The target is rubrerythrin, a bacterial non-heme iron protein, possibly represented here by a single domain. The site is a mostly helical surface with an adjoining loop, and the binder is a nanobody.

Target sequence: MSKLGGSKTEGNLKAAFAGESQANRRYLYFAQKADVEGYNDVATVFRSTAEGETGHAHGHLEFLEAVGDPATGLKIGGTSDNLKAAIAGETHEYTDMYPGMARTAREEGFDEIAEWFETLAKAEKSHAGRFQKALDTL

Starting nanobody: QVQLVETGGGLVQPGGSLKLSCAASGSTSSINVMGWYRQAPGKQRELVATMNKDGDSFSEDSVKGRFTISRDNAKNTVYLQMNSLKPEDTAVYYCNAFLKSKVFKFYWGQGTQVTVSS

The predicted pose of the binder on its target:
Amino acid sequence: MSKLGGSKTEGNLKAAFAGESQANRRYLYFAQKADVEGYNDVATVFRSTAEGETGHAHGHLEFLEAVGDPATGLKIGGTSDNLKAAIAGETHEYTDMYPGMARTAREEGFDEIAEWFETLAKAEKSHAGRFQKALDTL
Amino acid sequence: QVQLVETGGGLVQPGGSLKLSCAASGSTSSINVMGWYRQAPGKQRELVATMNKDGDSFSEDSVKGRFTISRDNAKNTVYLQMNSLKPEDTAVYYCNAFLKSKVFKFYWGQGTQVTVSS
Repeated sequence: MSKLGGSKTEGNLKAAFAGESQANRRYLYFAQKADVEGYNDVATVFRSTAEGETGHAHGHLEFLEAVGDPATGLKIGGTSDNLKAAIAGETHEYTDMYPGMARTAREEGFDEIAEWFETLAKAEKSHAGRFQKALDTL
Repeated sequence: QVQLVETGGGLVQPGGSLKLSCAASGSTSSINVMGWYRQAPGKQRELVATMNKDGDSFSEDSVKGRFTISRDNAKNTVYLQMNSLKPEDTAVYYCNAFLKSKVFKFYWGQGTQVTVSS
């Protein structure tokens, strides 16, 4: 019996999802630079290619619904479950991830980057609150 | 699998101090973040302060400088030292534990009442 949970294929789906998502954001960032430099045709190529990366990422995520959210392990698929997973992920980010990253950045002498991480922790707390409101009004 | 017991609440005058304690028991080895939330009458539950097992903390701006969170990992206990208390701090204070493993889980205590009044 083939179970996706615990398989190498599950791990590959998670890695591919992360890679496609990263590529999407890199290409959107590159498109902005191309526009600023006056290469509007190139910006269009970056944006249209980024749309393809979104499609790939969503395809991976559709398979992962069978085993859980790649970020939190929580059930996903329906809006209520997706909101709970989003709240859990944002809560991890503002209570654990960004505070730890900020401390490391300060220890290494990157004070501006540490302040950036601290600012993002506050933003993630705000995101968690907005998702909680949305969940409460379903 | 994790139980949280808060102590240290009570009635205190404005400007006073209280120290809350929350001990975790059960399957505590995977607890990554412990902290405090509070809920005043008629309001939503809000974060007060959290600390991960590495000592990194996050707290609300309204309590910075007045409240200090600390954690004893060996005892699976988190503390909230509350100084310069104001009537606005009146609330039930809830301990929270976050377990970051394959599946994220949150556990809540029963709460302890803090009342700041003349």

Residues are numbered sequentially along each chain, not by an antibody scheme. All structures and effects on binding below are computed estimates, not measurements.

Do tyrosine in place of Asn32, glutamine in place of Val103 and leucine in place of Phe104 help or harm the binder?

Prediction: They harm binding greatly, and the variant has no reliable pose. In the starting design, Val103 and Phe104 of CDR3 rest against the target's loop at Thr72 to Leu74, while Asn32 of CDR1 grazes target Asp96. Disturbing the loop contacts may be costly, but no change can be singled out.

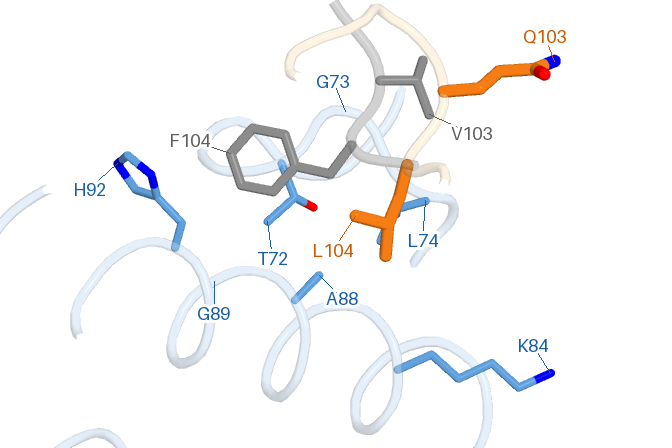
Leu104 and Gln103, laid onto the earlier pose near target Thr72, Leu74 and His92, with old side chains gray, new ones orange and target residues blue. Dashes in these pictures mark polar contacts in a single prediction; the discussion ignores those that don't recur across predictions.

Are arginine in place of Asn32, valine in place of Phe58 and leucine in place of Phe106 worth making in the binder?

Prediction: Probably, yes; a large gain in binding is expected. Arg32 forms a salt bridge with target Asp96. In CDR2, Val58 packs on target Pro99, whereas phenylalanine reached Tyr94, Ala121, Lys122 and Lys125. Binder Lys64 also ceases to crowd target Lys122, and Leu106 only brushes target Ala88 and Thr91. Better charge pairing may contribute, though the changes share the credit. This becomes the best design so far.

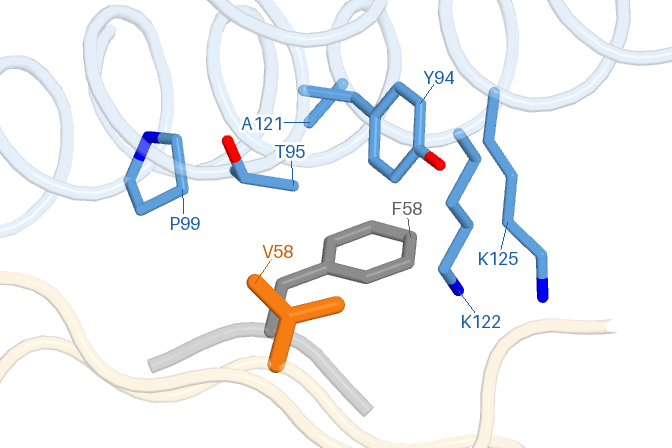
Valine in place of Phe58, with target Tyr94, Pro99, Lys122 and Lys125.

Should we expect serine in place of the binder's Leu99 to leave binding intact, or alter it?

Prediction: Leave it essentially intact. Neither side chain at this CDR3 position makes lasting contact with the target, which probably explains the tolerance. Leucine stays.

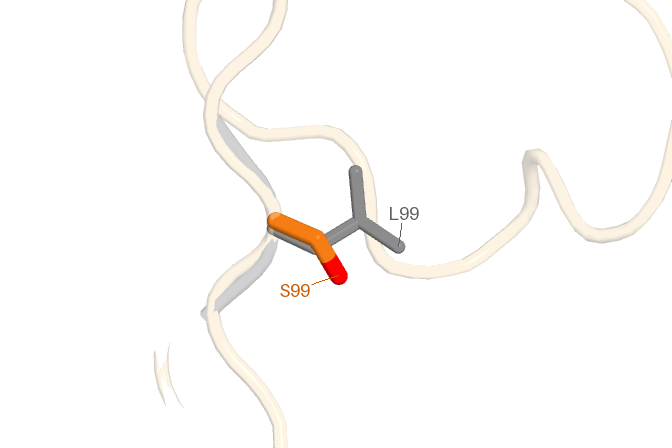
Serine in place of Leu99, with no target residue close enough to draw.

What would you anticipate from glycine in place of Arg32 and serine in place of Asp56 in the binder?

Prediction: A steep decline in binding, with no dependable pose. Arg32 pairs with target Asp96, and Asp56 of CDR2 with target Arg103. Neither replacement can form a salt bridge, so the variant plausibly loses its electrostatic anchors.

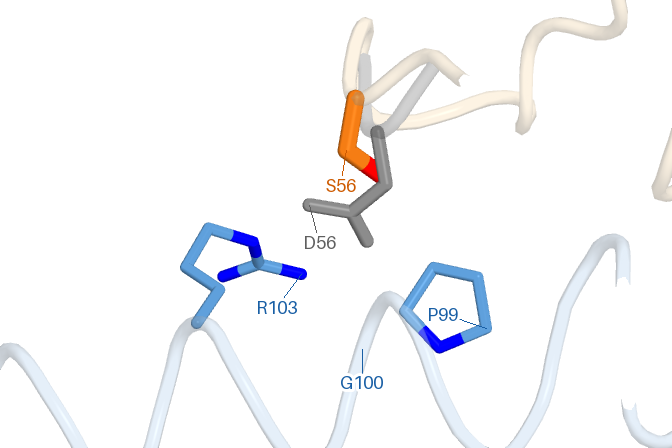
Serine in place of Asp56, laid onto the earlier pose beside target Pro99 and Arg103.

Is it true that leucine in place of the binder's Phe98 would leave binding unaffected?

Prediction: Yes, essentially. Leucine packs on target His92 as phenylalanine does, suggesting that this CDR3 contact needs no aromatic ring. Binder Gln44 loses touch with target Lys133 at no evident cost. The change is not kept.

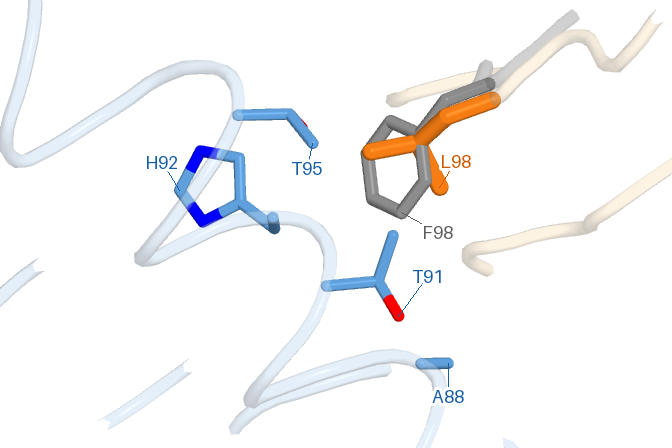
Leucine in place of Phe98, near target Thr91 and His92.

Do valine in place of Phe98, arginine in place of Lys100 and glycine in place of Val103 reduce the binder's affinity?

Prediction: Yes, sharply, and no trustworthy pose emerges. Phe98 and Lys100 both lie against target His92, and Val103 covers target Gly73 and Leu74. Shrinking the hydrophobic side chains may strip CDR3 of support, although the arginine could also matter.

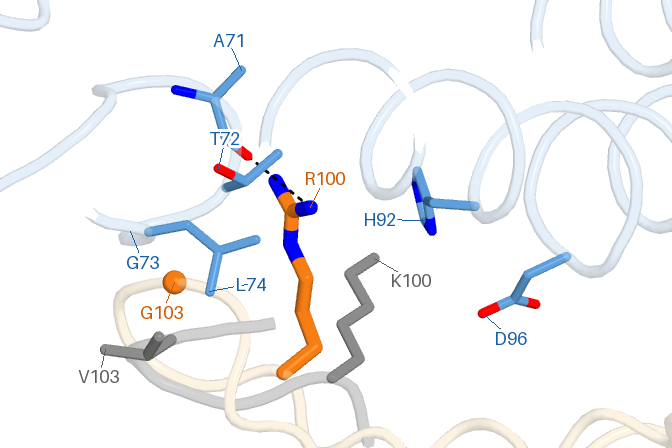
Gly103 and Arg100 of the binder, with target Gly73, Leu74, His92 and Asp96.

Do leucine in place of Phe98 and isoleucine in place of Phe104 help or harm the binder?

Prediction: They help binding. Leu98 now touches target Thr91 as well as His92. Ile104 preserves the backbone hydrogen bond to target Thr72 and the packing on Thr72, Ala88 and His92, and binder Asn52 gains packing on target Asp96. Since Leu98 alone is neutral, the gain presumably comes from isoleucine or from how the pair fits together. Both are carried forward.

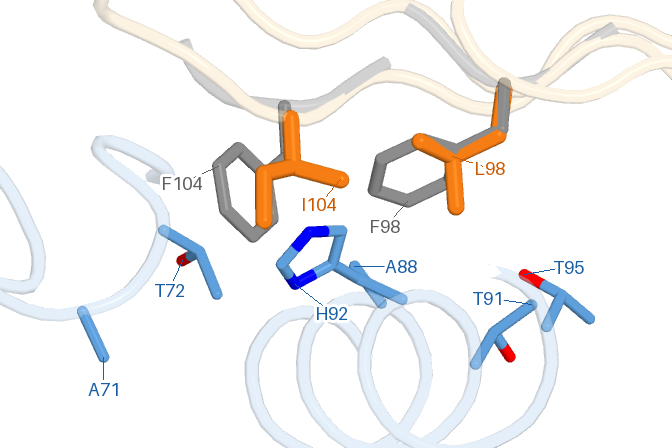
Ile104 and Leu98 of the binder, against target Thr72, Ala88, Thr91 and His92.

Is lysine in place of the binder's Asn52 worth making?

Prediction: Probably not; binding is expected to fall a long way. Asn52 of CDR2 hydrogen-bonds to target Asp96. Lysine forms a salt bridge with that residue and bonds to its backbone, but binder Thr50 loses target Thr95, and binder Asp56 loses target Pro99. The longer side chain seems to buy its charge pair by unseating its neighbours.

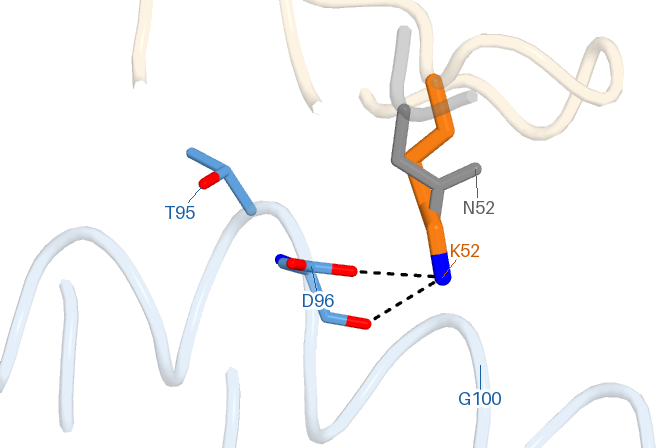
Lysine in place of Asn52, beside target Thr95 and Asp96.

Should we expect tyrosine in place of Val58, isoleucine in place of Leu98 and glycine in place of Val103 in the binder to leave binding intact, or alter it?

Prediction: Alter it, much for the worse. Tyr58 leaves target Pro99 for the patch that phenylalanine once occupied. Ile98 keeps target Thr91 but loses His92, and Gly103 merely skims the target's loop. The broader contact at position 58 apparently does not compensate, and may itself be unfavorable.

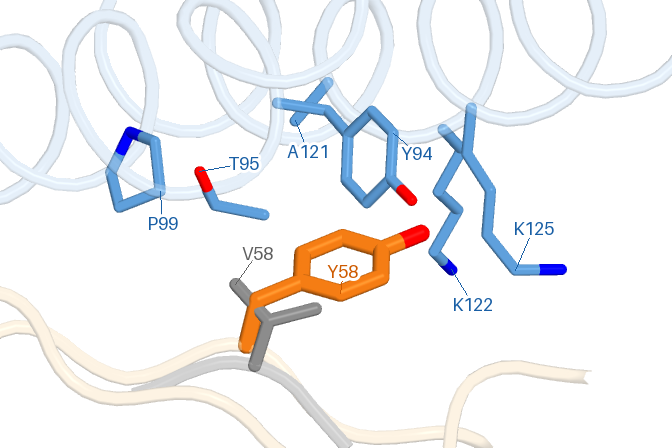
Tyrosine in place of Val58, with target Tyr94, Pro99, Lys122 and Lys125.

What would you anticipate from glutamine in place of Asp56 and tyrosine in place of Val103 in the binder?

Prediction: A large decline in binding. Gln56 hydrogen-bonds to the backbone of target Pro99 but cannot form a salt bridge with target Arg103, and binder Asp54 loses its own bridge to that arginine. Tyr103 touches target Gly73 but no longer Leu74. Lost charge pairing is a likely cause, though the tyrosine may contribute.

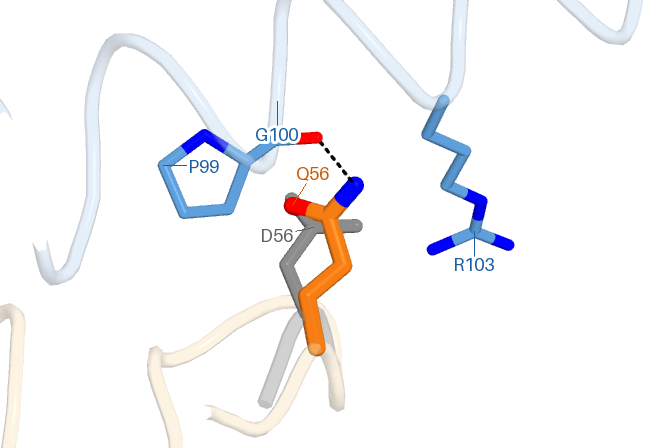
Glutamine in place of Asp56, near target Pro99 and Arg103.

Is it true that asparagine in place of Arg32, phenylalanine in place of Val58 and isoleucine in place of Leu98 would leave the binder's binding unaffected?

Prediction: No, binding drops heavily. Asn32 offers target Asp96 a hydrogen bond instead of a salt bridge. With Phe58 back, binder Lys64 again sits near the like charge of target Lys122. Ile98 loses target His92, and binder Ile104 loses target Ala88. Any of these could hurt.

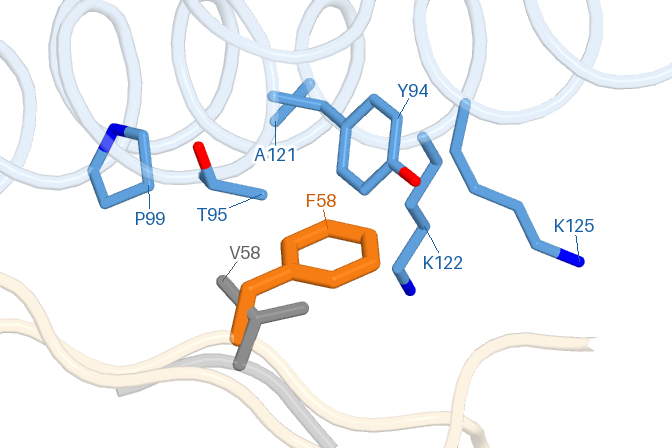
Phenylalanine in place of Val58, with target Tyr94, Ala121, Lys122 and Lys125.

Does glutamate in place of Lys105 reduce the binder's affinity?

Prediction: No, it raises it. Neither residue at this CDR3 position steadily touches the target. Framework Leu47 gains packing on target Tyr94, but the contacts do not explain how reversing the charge helps. This variant becomes the best design so far.

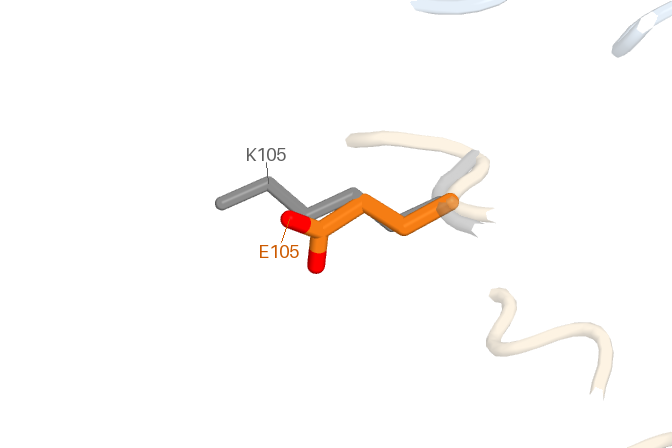
Glutamate in place of Lys105, with no target residue near enough to show.

Do methionine in place of Val58 and glutamate in place of Leu98 help or harm the binder?

Prediction: They harm binding severely. Met58 trades target Pro99 for Lys122. Glu98 hydrogen-bonds to target His92 and Thr95 but brings a negative charge close to target Asp96, and binder Ile104 loses target Ala88. Repulsion and lost packing may outweigh the new bonds.

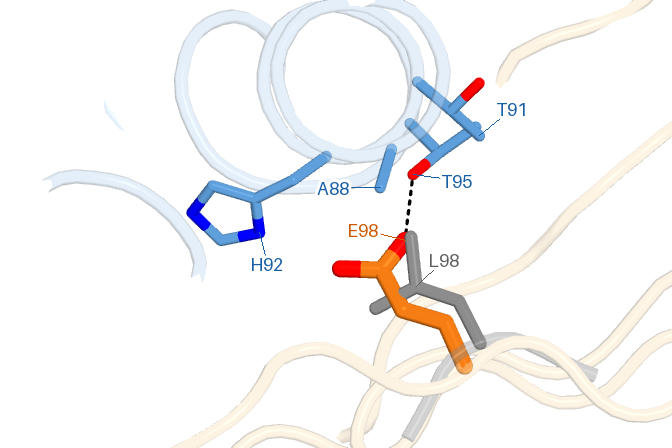
Glutamate in place of Leu98, among target Thr91, His92 and Thr95.

Is glycine in place of the binder's Leu98 worth making?

Prediction: Probably not; binding is expected to fall. Without a side chain, this position loses target Thr91 and His92, and extra packing of binder Arg32 on target Asp96 does not make up for it. This lone change suggests that leucine usefully fills space.

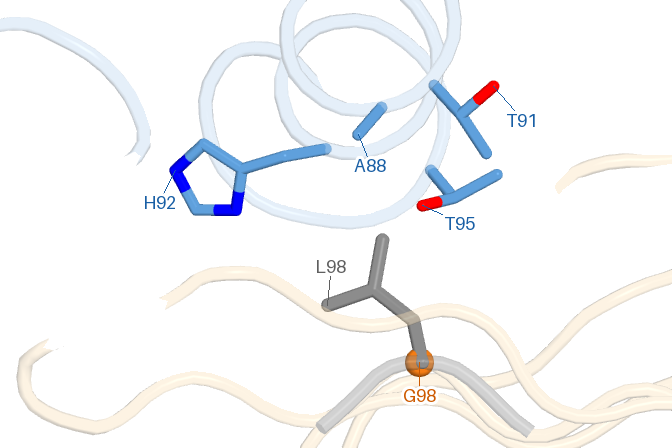
Glycine in place of Leu98, near target Thr91 and His92.

Should we expect asparagine in place of Arg32 and serine in place of Asn52 in the binder to leave binding intact, or alter it?

Prediction: Alter it, greatly for the worse. Both changes loosen the hold on target Asp96: Asn32 reduces a salt bridge to a hydrogen bond, and the short Ser52 hardly reaches it. Binder Asp54 also loses its salt bridge with target Arg103. The polar network appears to suffer as a whole.

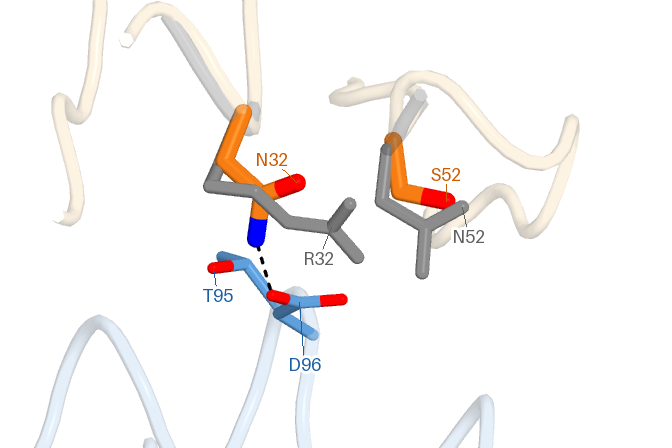
Ser52 and Asn32 of the binder, beside target Thr95 and Asp96.

What would you anticipate from threonine in place of Asp56 and proline in place of Ile104 in the binder?

Prediction: A major decline in binding, without a credible pose. Threonine lacks the charge to pair with target Arg103. Proline has no backbone NH and restricts the chain, which could disrupt the backbone hydrogen bond to target Thr72. Either might be enough.

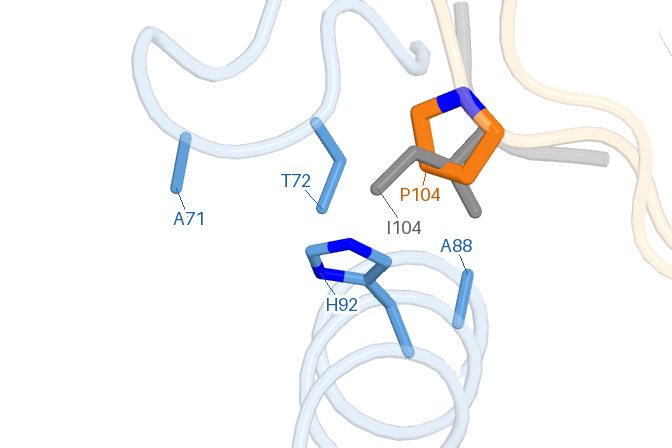
Proline in place of Ile104, with target Thr72, Ala88 and His92.

Is it true that phenylalanine in place of the binder's Leu106 would leave binding unaffected?

Prediction: No, binding drops. The ring at this CDR3 position reaches target Ala88 as well as Thr91. However, binder Tyr37 loses its hydrogen bond to target Tyr94, while binder Leu47 and Thr50 lose target Lys125 and Thr95, respectively. The extra bulk may shift the framework out of place.

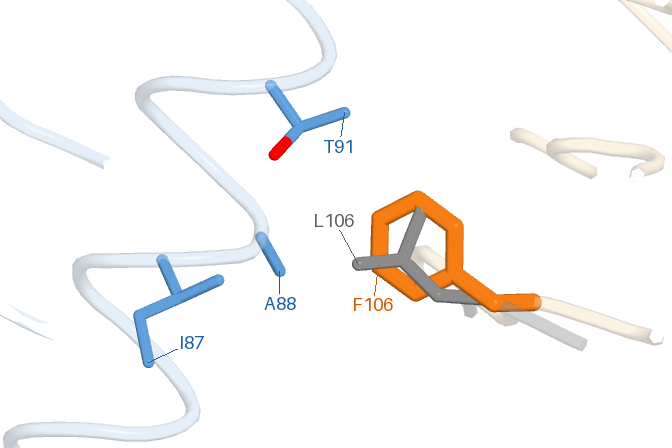
Phenylalanine in place of Leu106, near target Ile87, Ala88 and Thr91.

Does isoleucine in place of Thr50 reduce the binder's affinity?

Prediction: Yes, it reduces it. Both CDR2 side chains pack on target Thr95, but with isoleucine, binder Leu47 loses target Tyr94. The spot may favor threonine's smaller size or its hydroxyl; the contacts do not say which.

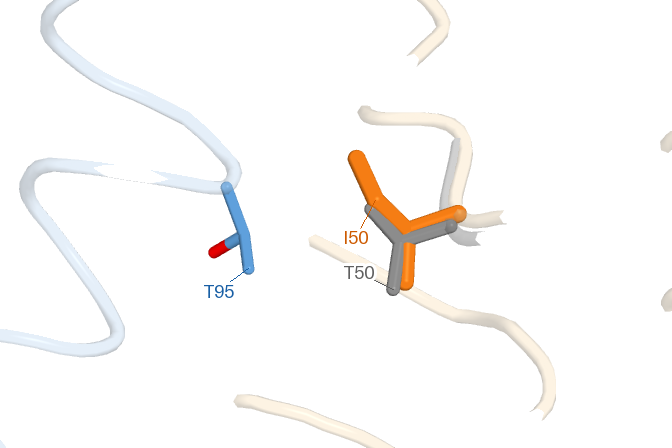
Isoleucine in place of Thr50, beside target Thr95.

The best design overall is the variant that introduces Glu105, and it also carries Arg32, Val58, Leu98, Ile104 and Leu106. It is predicted to bind far better than the start, with a confidently modelled interface.

Final sequence: QVQLVETGGGLVQPGGSLKLSCAASGSTSSIRVMGWYRQAPGKQRELVATMNKDGDSVSEDSVKGRFTISRDNAKNTVYLQMNSLKPEDTAVYYCNALLKSKVIELYWGQGTQVTVSS

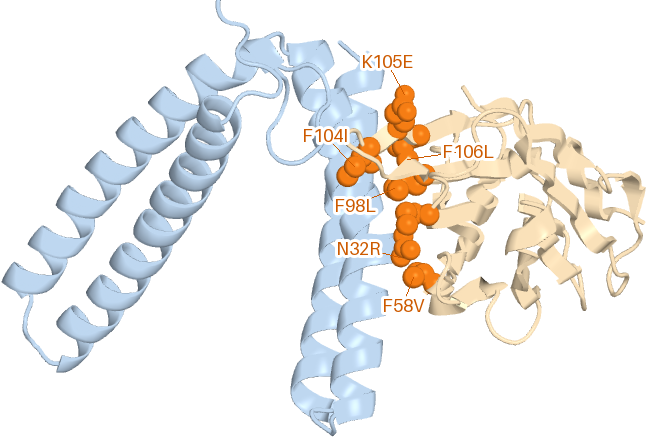
The final complex, with the target pale blue, the binder pale orange and side chains that differ from the start as orange spheres.

For this target, the predictions favor complementary charges beside compact hydrophobic packing. Target Asp96 is best met by the binder's Arg32 and a neutral, hydrogen-bonding Asn52, and target Arg103 by the binder's Asp54 and Asp56. In CDR3, medium aliphatic side chains are favored: Leu98 on target Thr91 and His92, Val103 on target Gly73 and Leu74, Leu106 on target Thr91, and Ile104 on target Ala88 and His92, with its backbone bonded to target Thr72. The binder's Thr50 and Val58 appear best kept small, with framework Tyr37 and Leu47 seated on target Tyr94. Away from direct contact, glutamate is preferred to lysine at binder position 105, and position 99 tolerates serine.

The predictions argue against lysine at binder position 52, isoleucine at 50, glycine at 98 and phenylalanine at 106. Less certainly, because these changes come in groups, they also argue against removing the charges at 32 and 56, adding bulk at 58, or placing an acid at 98 or proline at 104. A new local contact is a poor trade when it unseats the rest of the interface.